Student: The target is a bacterial clan AA aspartic protease.

Target sequence: MGITYAEIELIRSDDRALFREGYIQEDQIKSIKVRALVDSGSSMLAITEAVKNQLNLRKIDERQAELADGSIVRLEIVGPVEIRFENRITTVRAMVVPNSNVVLLGAIPMQDMDVLIDPKREQLIVNPESPDIARMLLK

Starting minibinder: DNDVDIIDIITNPDNLLGILILLDIMFGLNNKDIDLEDIKKVEREELEKTEDARKLRVTITYDKDGEEKTKTATVTLKKPQ

Here is the predicted structure of the unmutated complex.
Amino acid sequence: MGITYAEIELIRSDDRALFREGYIQEDQIKSIKVRALVDSGSSMLAITEAVKNQLNLRKIDERQAELADGSIVRLEIVGPVEIRFENRITTVRAMVVPNSNVVLLGAIPMQDMDVLIDPKREQLIVNPESPDIARMLLK
Amino acid sequence: DNDVDIIDIITNPDNLLGILILLDIMFGLNNKDIDLEDIKKVEREELEKTEDARKLRVTITYDKDGEEKTKTATVTLKKPQ
Repeated sequence: MGITYAEIELIRSDDRALFREGYIQEDQIKSIKVRALVDSGSSMLAITEAVKNQLNLRKIDERQAELADGSIVRLEIVGPVEIRFENRITTVRAMVVPNSNVVLLGAIPMQDMDVLIDPKREQLIVNPESPDIARMLLK
Repeated sequence: DNDVDIIDIITNPDNLLGILILLDIMFGLNNKDIDLEDIKKVEREELEKTEDARKLRVTITYDKDGEEKTKTATVTLKKPQ
């Protein structure tokens, strides 16, 4: 199936707040540029343990399921994380997949940023009907 | 806000996050060696379904080192009480 990647920036939202309050310098705001796989079939941002550790993101919540052998699958939810794509930004929580090497950009952050997959080029673009400001689409 | 359940994520065939979670479950610590781009097919056969549990036979077909390979496992998931 067509696979779409996008270059996005992930930013530790707490550091931006610390910078605004004068506790750290702008160059101390933790961020990383990643090549994310666009996953409109899922809802949220998913990140790797490496990204979580590099941004020093804190656990906020978790999801659990029990396997047949009684062991527990635990997936941490961390953040808050700012996502930047071109001139768009949103702040979300992220699910950490422990043994993954892929960042997934899901539908909720895409909707918040008003970005979409260009069907001709299979690439992520800012909504061309509103290039300067994110808006809610009625369709 | 109601968050998405792991069972719902895993059972949705179009959900790449679900595929990532299945790779973690089925391959364990070595799933970092399998790229999502190399996955050719994920087959899910529902063996049991109750209000709070699912049992699936999952077969993943993937390319590795120029060869097509498969892995099959039974995954049983229960909602926490």

The structures and outcomes here are all computed, not measured.

The first mutant is N15F. The binder's Asn15 sits in a loop, against the target's Gly41 and Ser42. Is this mutant predicted to hold on more tightly?

Tutor: Seemingly not; its predicted grip is far looser. No reliable bound arrangement emerges, so there are no new contacts to read. Perhaps a phenyl ring is too bulky to lie so close to the target's backbone. The start remains the reference, the design to beat.

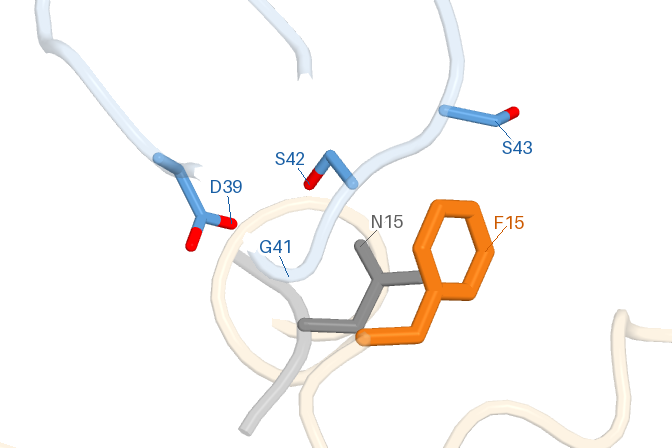
N15F near the target's Asp39, Gly41, Ser42 and Ser43, with the old side chain gray, the new one orange and target residues blue. The close-ups each come from a single predicted structure, whose polar contacts are dashed; only those that persist from model to model count as bonds in the text.

Student: Asp24, in the binder's second helix, touches and hydrogen-bonds to the target's Asn99. What is your verdict on D24Y: a help, a hindrance or neither?

Tutor: A help to predicted binding. Tyr24 lies against the target's Val73, Leu75 and Pro98, a nonpolar patch that probably suits a ring better than a short, charged side chain. The backbone hydrogen bond from the binder's Leu17 also moves from the target's Asp39 to Ser42. This mutant becomes the reference.

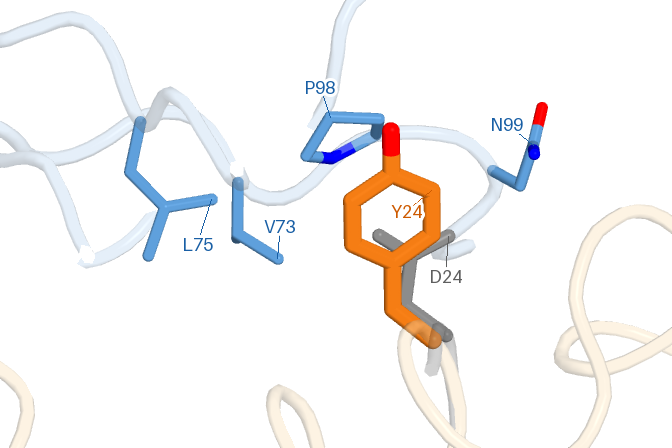
D24Y with the target's Val73, Leu75, Pro98 and Asn99.

Student: Lys78, in the binder's third strand, rests on the target's Glu66 and pairs with it backbone to backbone. Does predicted binding rise after K78E?

Tutor: No, it stays flat, and the swap is not kept. Glu78 puts a like charge near Glu66, but the backbone pairing survives and probably matters more than the charge.

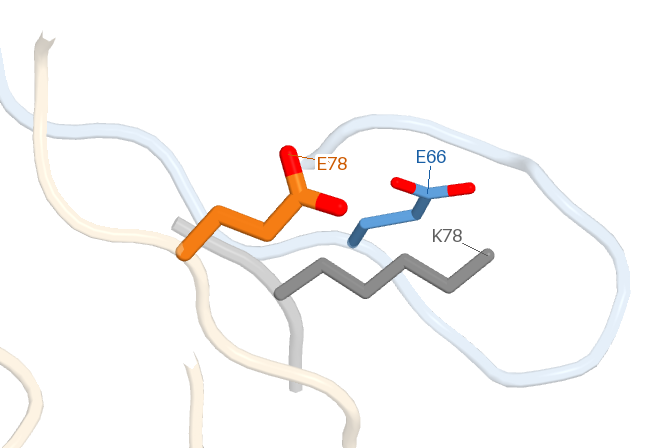
K78E beside the target's Glu66.

Student: On the same binder strand, Thr76 leans on the target's Ala68. Could T76V boost affinity?

Tutor: No, modelled binding stays level. Val76 gives up that packing and gains a backbone hydrogen bond with the target's Glu66. Both side chains are branched and suit strands, which may make this an even trade. The reference keeps Thr76.

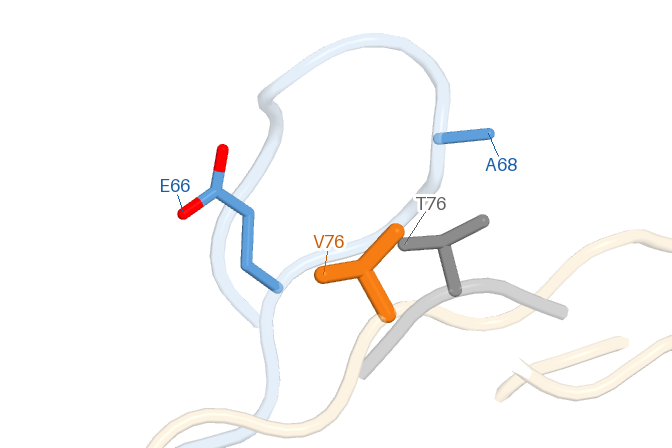
T76V with the target's Glu66 and Ala68.

Student: Ile25, in the binder's second helix, nestles against the target's Leu67 and Val73. Can I order I25G without worrying about losing binding?

Tutor: No, binding is predicted to drop sharply. Gly25 only grazes Val73. The binder's Leu20 gains the target's Val97, but its Leu16 and Tyr24 lose the target's Leu104 and Leu75, respectively. Glycine probably leaves a hydrophobic gap and may loosen the helix, so Ile25 stays.

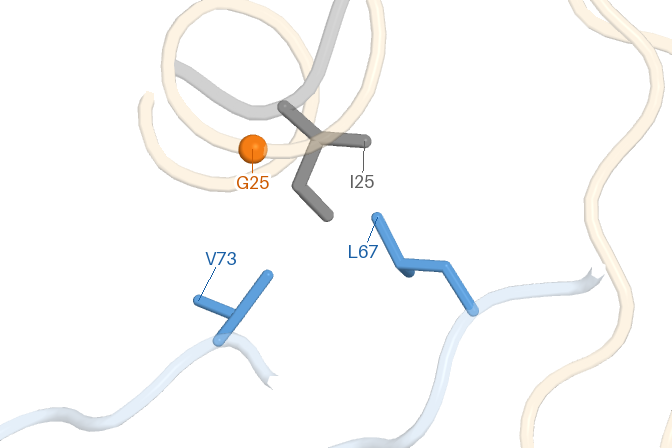
I25G with the target's Leu67 and Val73.

Student: Ile9, in the binder's first helix, only brushes the target's Met95. Does the I9D mutant grip more tightly?

Tutor: Seemingly not; its computed grip is much weaker. Asp9 just reaches the target's Gly41, and the binder shifts. It gains contacts with the target's Glu62, Gln64 and Ala65, but loses packing against Leu75 and Leu104. Ile9 may support the binder's own fold in a way a charged residue cannot, and it stays.

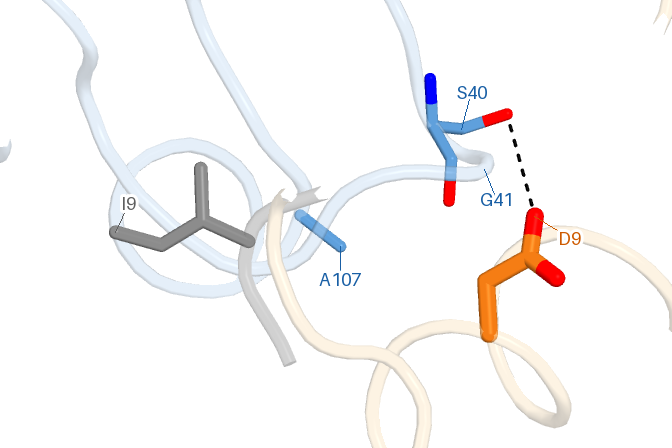
I9D near the target's Ser40, Gly41 and Ala107, with the old binder laid onto the new pose.

Student: In that same helix, Ile6 fits against the target's Arg63, Gln64, Ala65 and Leu75. Is I6H a help, a hindrance or neither?

Tutor: A major hindrance in the prediction, which finds no trustworthy placement for the binder. A flat, polar imidazole probably cannot fill the space as isoleucine does. The reference is unchanged.

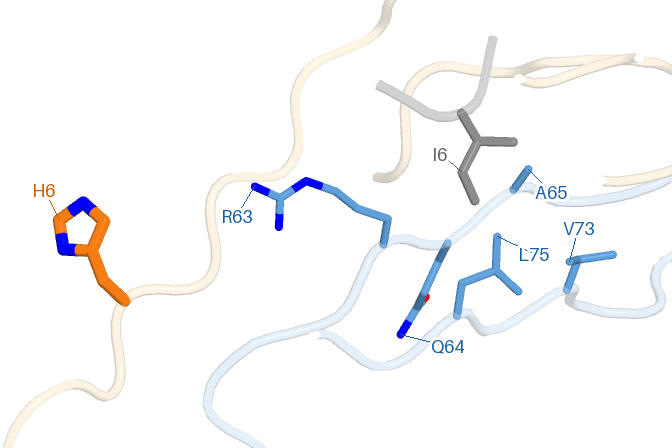
I6H laid onto the earlier design's pose, with the target's Arg63, Gln64, Ala65, Val73 and Leu75.

Student: The binder's loop residue Val4 touches the target's Met44 and makes a backbone hydrogen bond to its Arg63, while the binder's Lys78 pairs with the target's Glu66. Does binding rise after V4E+K78H?

Tutor: No, it is predicted to stay flat. Glu4 touches and hydrogen-bonds to the target's Ser43, His78 hydrogen-bonds to Glu66, and the binder's Leu17 picks up the target's Ala46. These gains may simply offset what is given up. The pair is not carried forward.

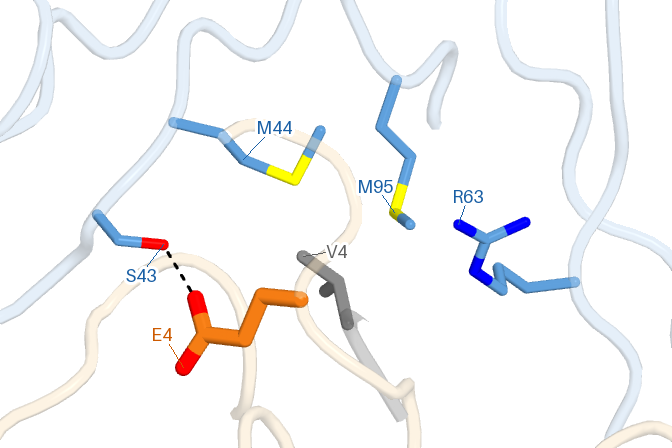
V4E with the target's Ser43, Met44, Arg63 and Met95.

Student: Asn31, in the binder's third helix, hydrogen-bonds to the backbone of the target's Pro98 and touches its Asn99. Could N31A strengthen binding?

Tutor: Yes, the prediction is for stronger binding. Ala31 hardly meets Asn99, but its neighbour Lys32 gains a backbone-to-backbone hydrogen bond with that residue. A small, helix-friendly side chain may let the two chains settle together. N31A joins D24Y in the reference.

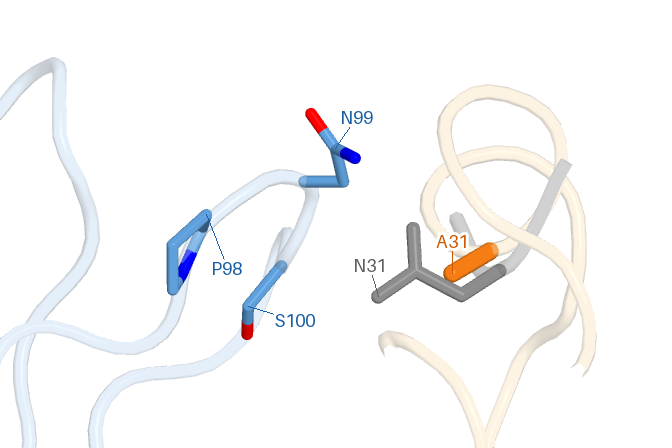
N31A with the target's Pro98, Asn99 and Ser100.

Student: The binder's loop residue Asp14 skims the target's Asp39 and Gly41. Can I make D14N without losing binding?

Tutor: Yes, binding is expected to hold steady. Asn14 has the same faint contacts, perhaps too faint for removing a negative charge near Asp39 to matter much here. The reference stays as it is.

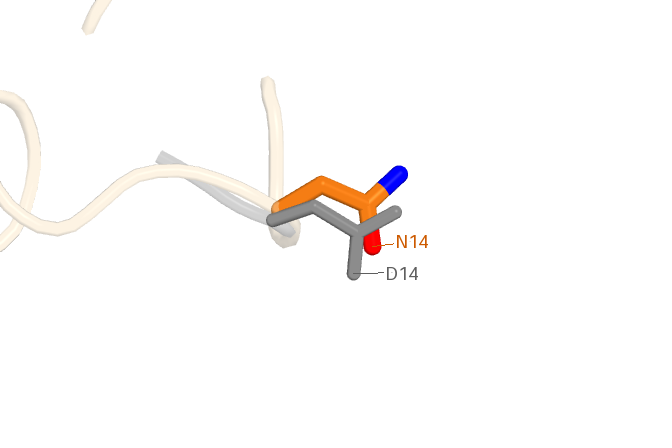
D14N, with no target residue close enough to be drawn.

Student: Asp3, in a loop near the binder's N-terminus, makes only glancing contact with the target's Arg63. Does the D3G mutant hold on more tightly?

Tutor: Seemingly not; its modelled grip is similar. Gly3 has no lasting contact with the target, and in this reference there is apparently little to lose. Asp3 stays.

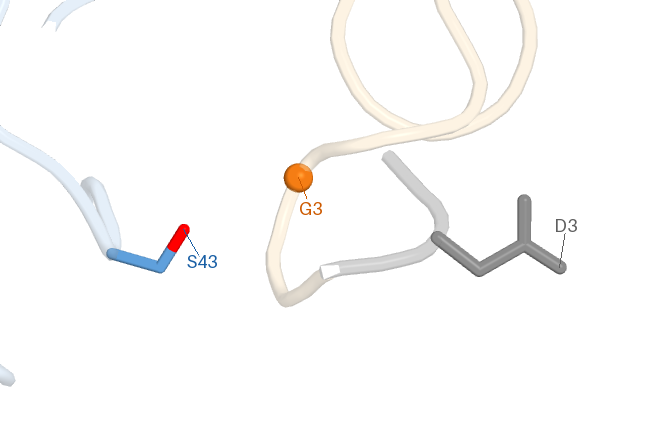
D3G near the target's Ser43, with the old binder laid onto the new pose.

Student: The binder's Val4 still meets the target's Met44 and Arg63, and its Asp14 still skims the target's Asp39 and Gly41. What is the verdict on V4E+D14N?

Tutor: A help, as computed. Glu4 keeps the backbone bond to Arg63 but leaves Met44, and Asn14 remains peripheral. The binder's Asp3 gains salt bridges with the target's Arg63 and Arg93, and its Leu17 switches its backbone bond from the target's Ser42 back to Asp39.

A subtle repositioning may explain the gain. D14N alone is neutral and V4E never appears alone, so neither earns sole credit. Both enter the reference.

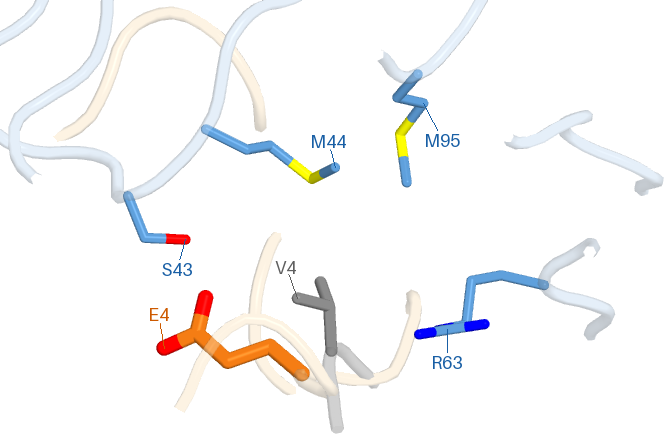
V4E, from V4E+D14N, with the target's Ser43, Met44, Arg63 and Met95.

Student: Asn2, in the binder's opening loop, lies against the target's Ile108. Does binding rise after N2Y?

Tutor: No, predicted binding is flat. Tyr2 covers the target's Met44 as well as Ile108, but the binder's Leu20 loses the target's Val97 and Ser100, which may cancel the benefit. Asn2 stays.

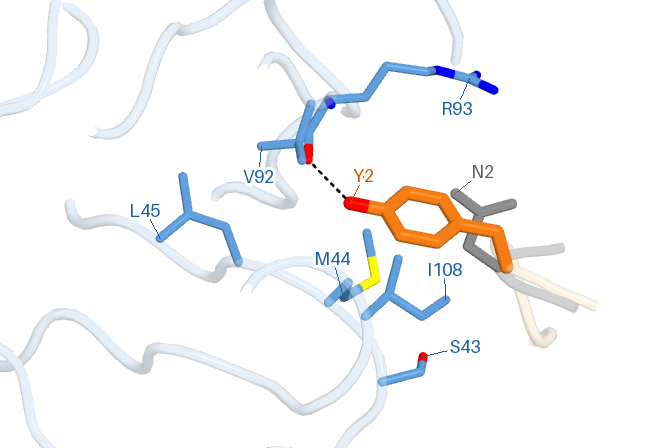
N2Y among target residues including Ser43, Met44, Arg93 and Ile108.

Student: In the current reference, the binder's Ile25 rests on the target's Val73. Could I25M boost affinity?

Tutor: No, it lowers the predicted affinity. Met25 reaches the target's Leu67 as well as Val73, the binder's Tyr24 also meets Val73, and its Lys78 forms a salt bridge with the target's Glu66. However, the binder's Asp3 loses its bridge to the target's Arg63, and its Leu20 leaves the target's Val97 and Ser100. The longer, flexible side chain may fit locally at a cost elsewhere, so Ile25 remains.

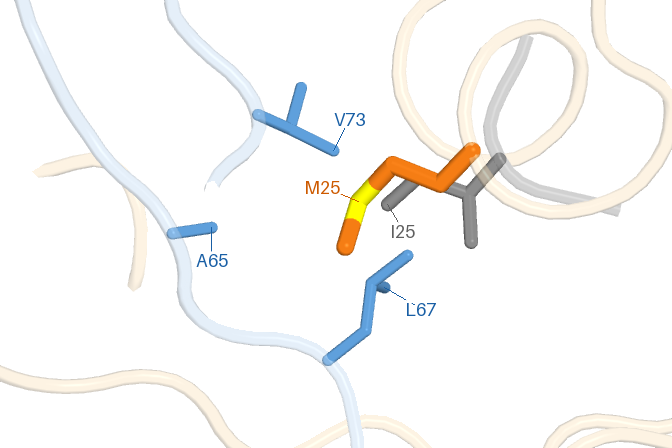
I25M with the target's Ala65, Leu67 and Val73.

Student: The binder's Ala31 only grazes the target's Asn99. Can I put asparagine back, with A31N, without losing binding?

Tutor: No, binding is expected to drop. Asn31 finds no stable partner on the target, and the binder's Leu20 loses the target's Val97, Ser100 and Val102. This again suggests that a small residue lets the binder sit better against that loop. Ala31 stays.

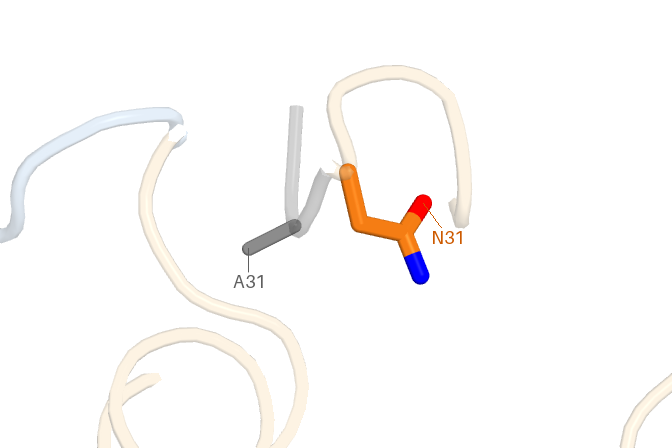
A31N, with the old binder laid onto the new pose and no target residue close enough to be drawn.

Student: Arg44, in the binder's first strand, has no consistent contact with the target. Does the R44V mutant grip more tightly?

Tutor: Seemingly not; its predicted grip loosens. Val44 does not engage the target either, yet the binder's Leu20 loses the target's Val97 and Ser100. The local contacts do not explain this, though an effect through the binder's fold is possible. Arg44 is kept.

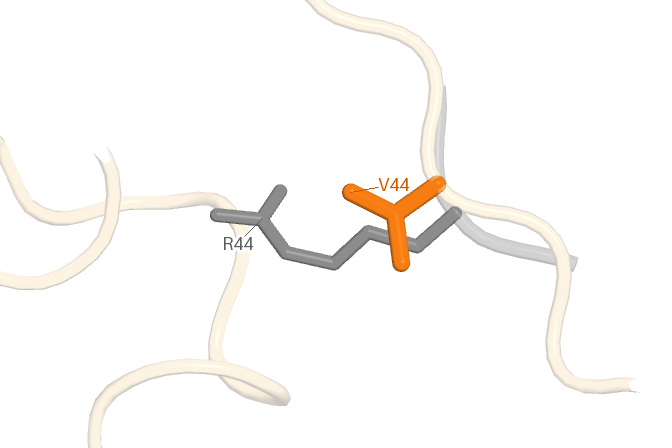
R44V, with no target residue near enough to be drawn.

Student: Which design comes out best overall?

Tutor: The one carrying V4E+D14N+D24Y+N31A. It is predicted to bind far better than the start, and its interface is modelled with confidence.

Final sequence: DNDEDIIDIITNPNNLLGILILLYIMFGLNAKDIDLEDIKKVEREELEKTEDARKLRVTITYDKDGEEKTKTATVTLKKPQ

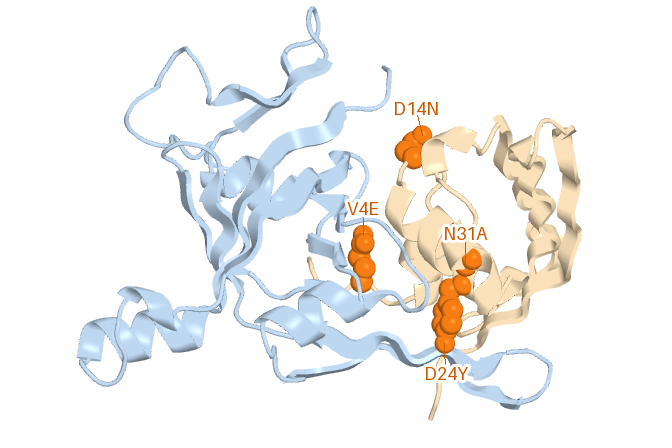
The whole final complex, with the target pale blue, the binder pale orange and side chains that differ from the start as orange spheres.

Student: So what does this target want from a binder?

Tutor: The predictions favor a hydrophobic center. The binder's Ile6 lies on the target's strand from Arg63 to Ala65 and on Leu75, its aromatic Tyr24 covers the target's Leu75 and Pro98, and its branched Ile25 meets the target's Val73. The binder's Leu16, Leu17 and Leu20 gather around the target's Leu104, though no swap tests them directly.

Around that center, they favor a small residue at binder position 31, beside the target's Asn99 loop. They also favor the binder's Glu4 and Asn14 together, with its Asp3 bridging to the target's Arg63 and Arg93. Binder positions 76 and 78 pair with the target through the backbone and tolerate the side chains tried.

On the binder, they disfavor a bulky ring at 15, histidine at 6, aspartate at 9, glycine or methionine at 25, asparagine at 31 and valine at 44. As Ile9 and Arg44 suggest, a residue with little or no target contact can still matter to predicted binding.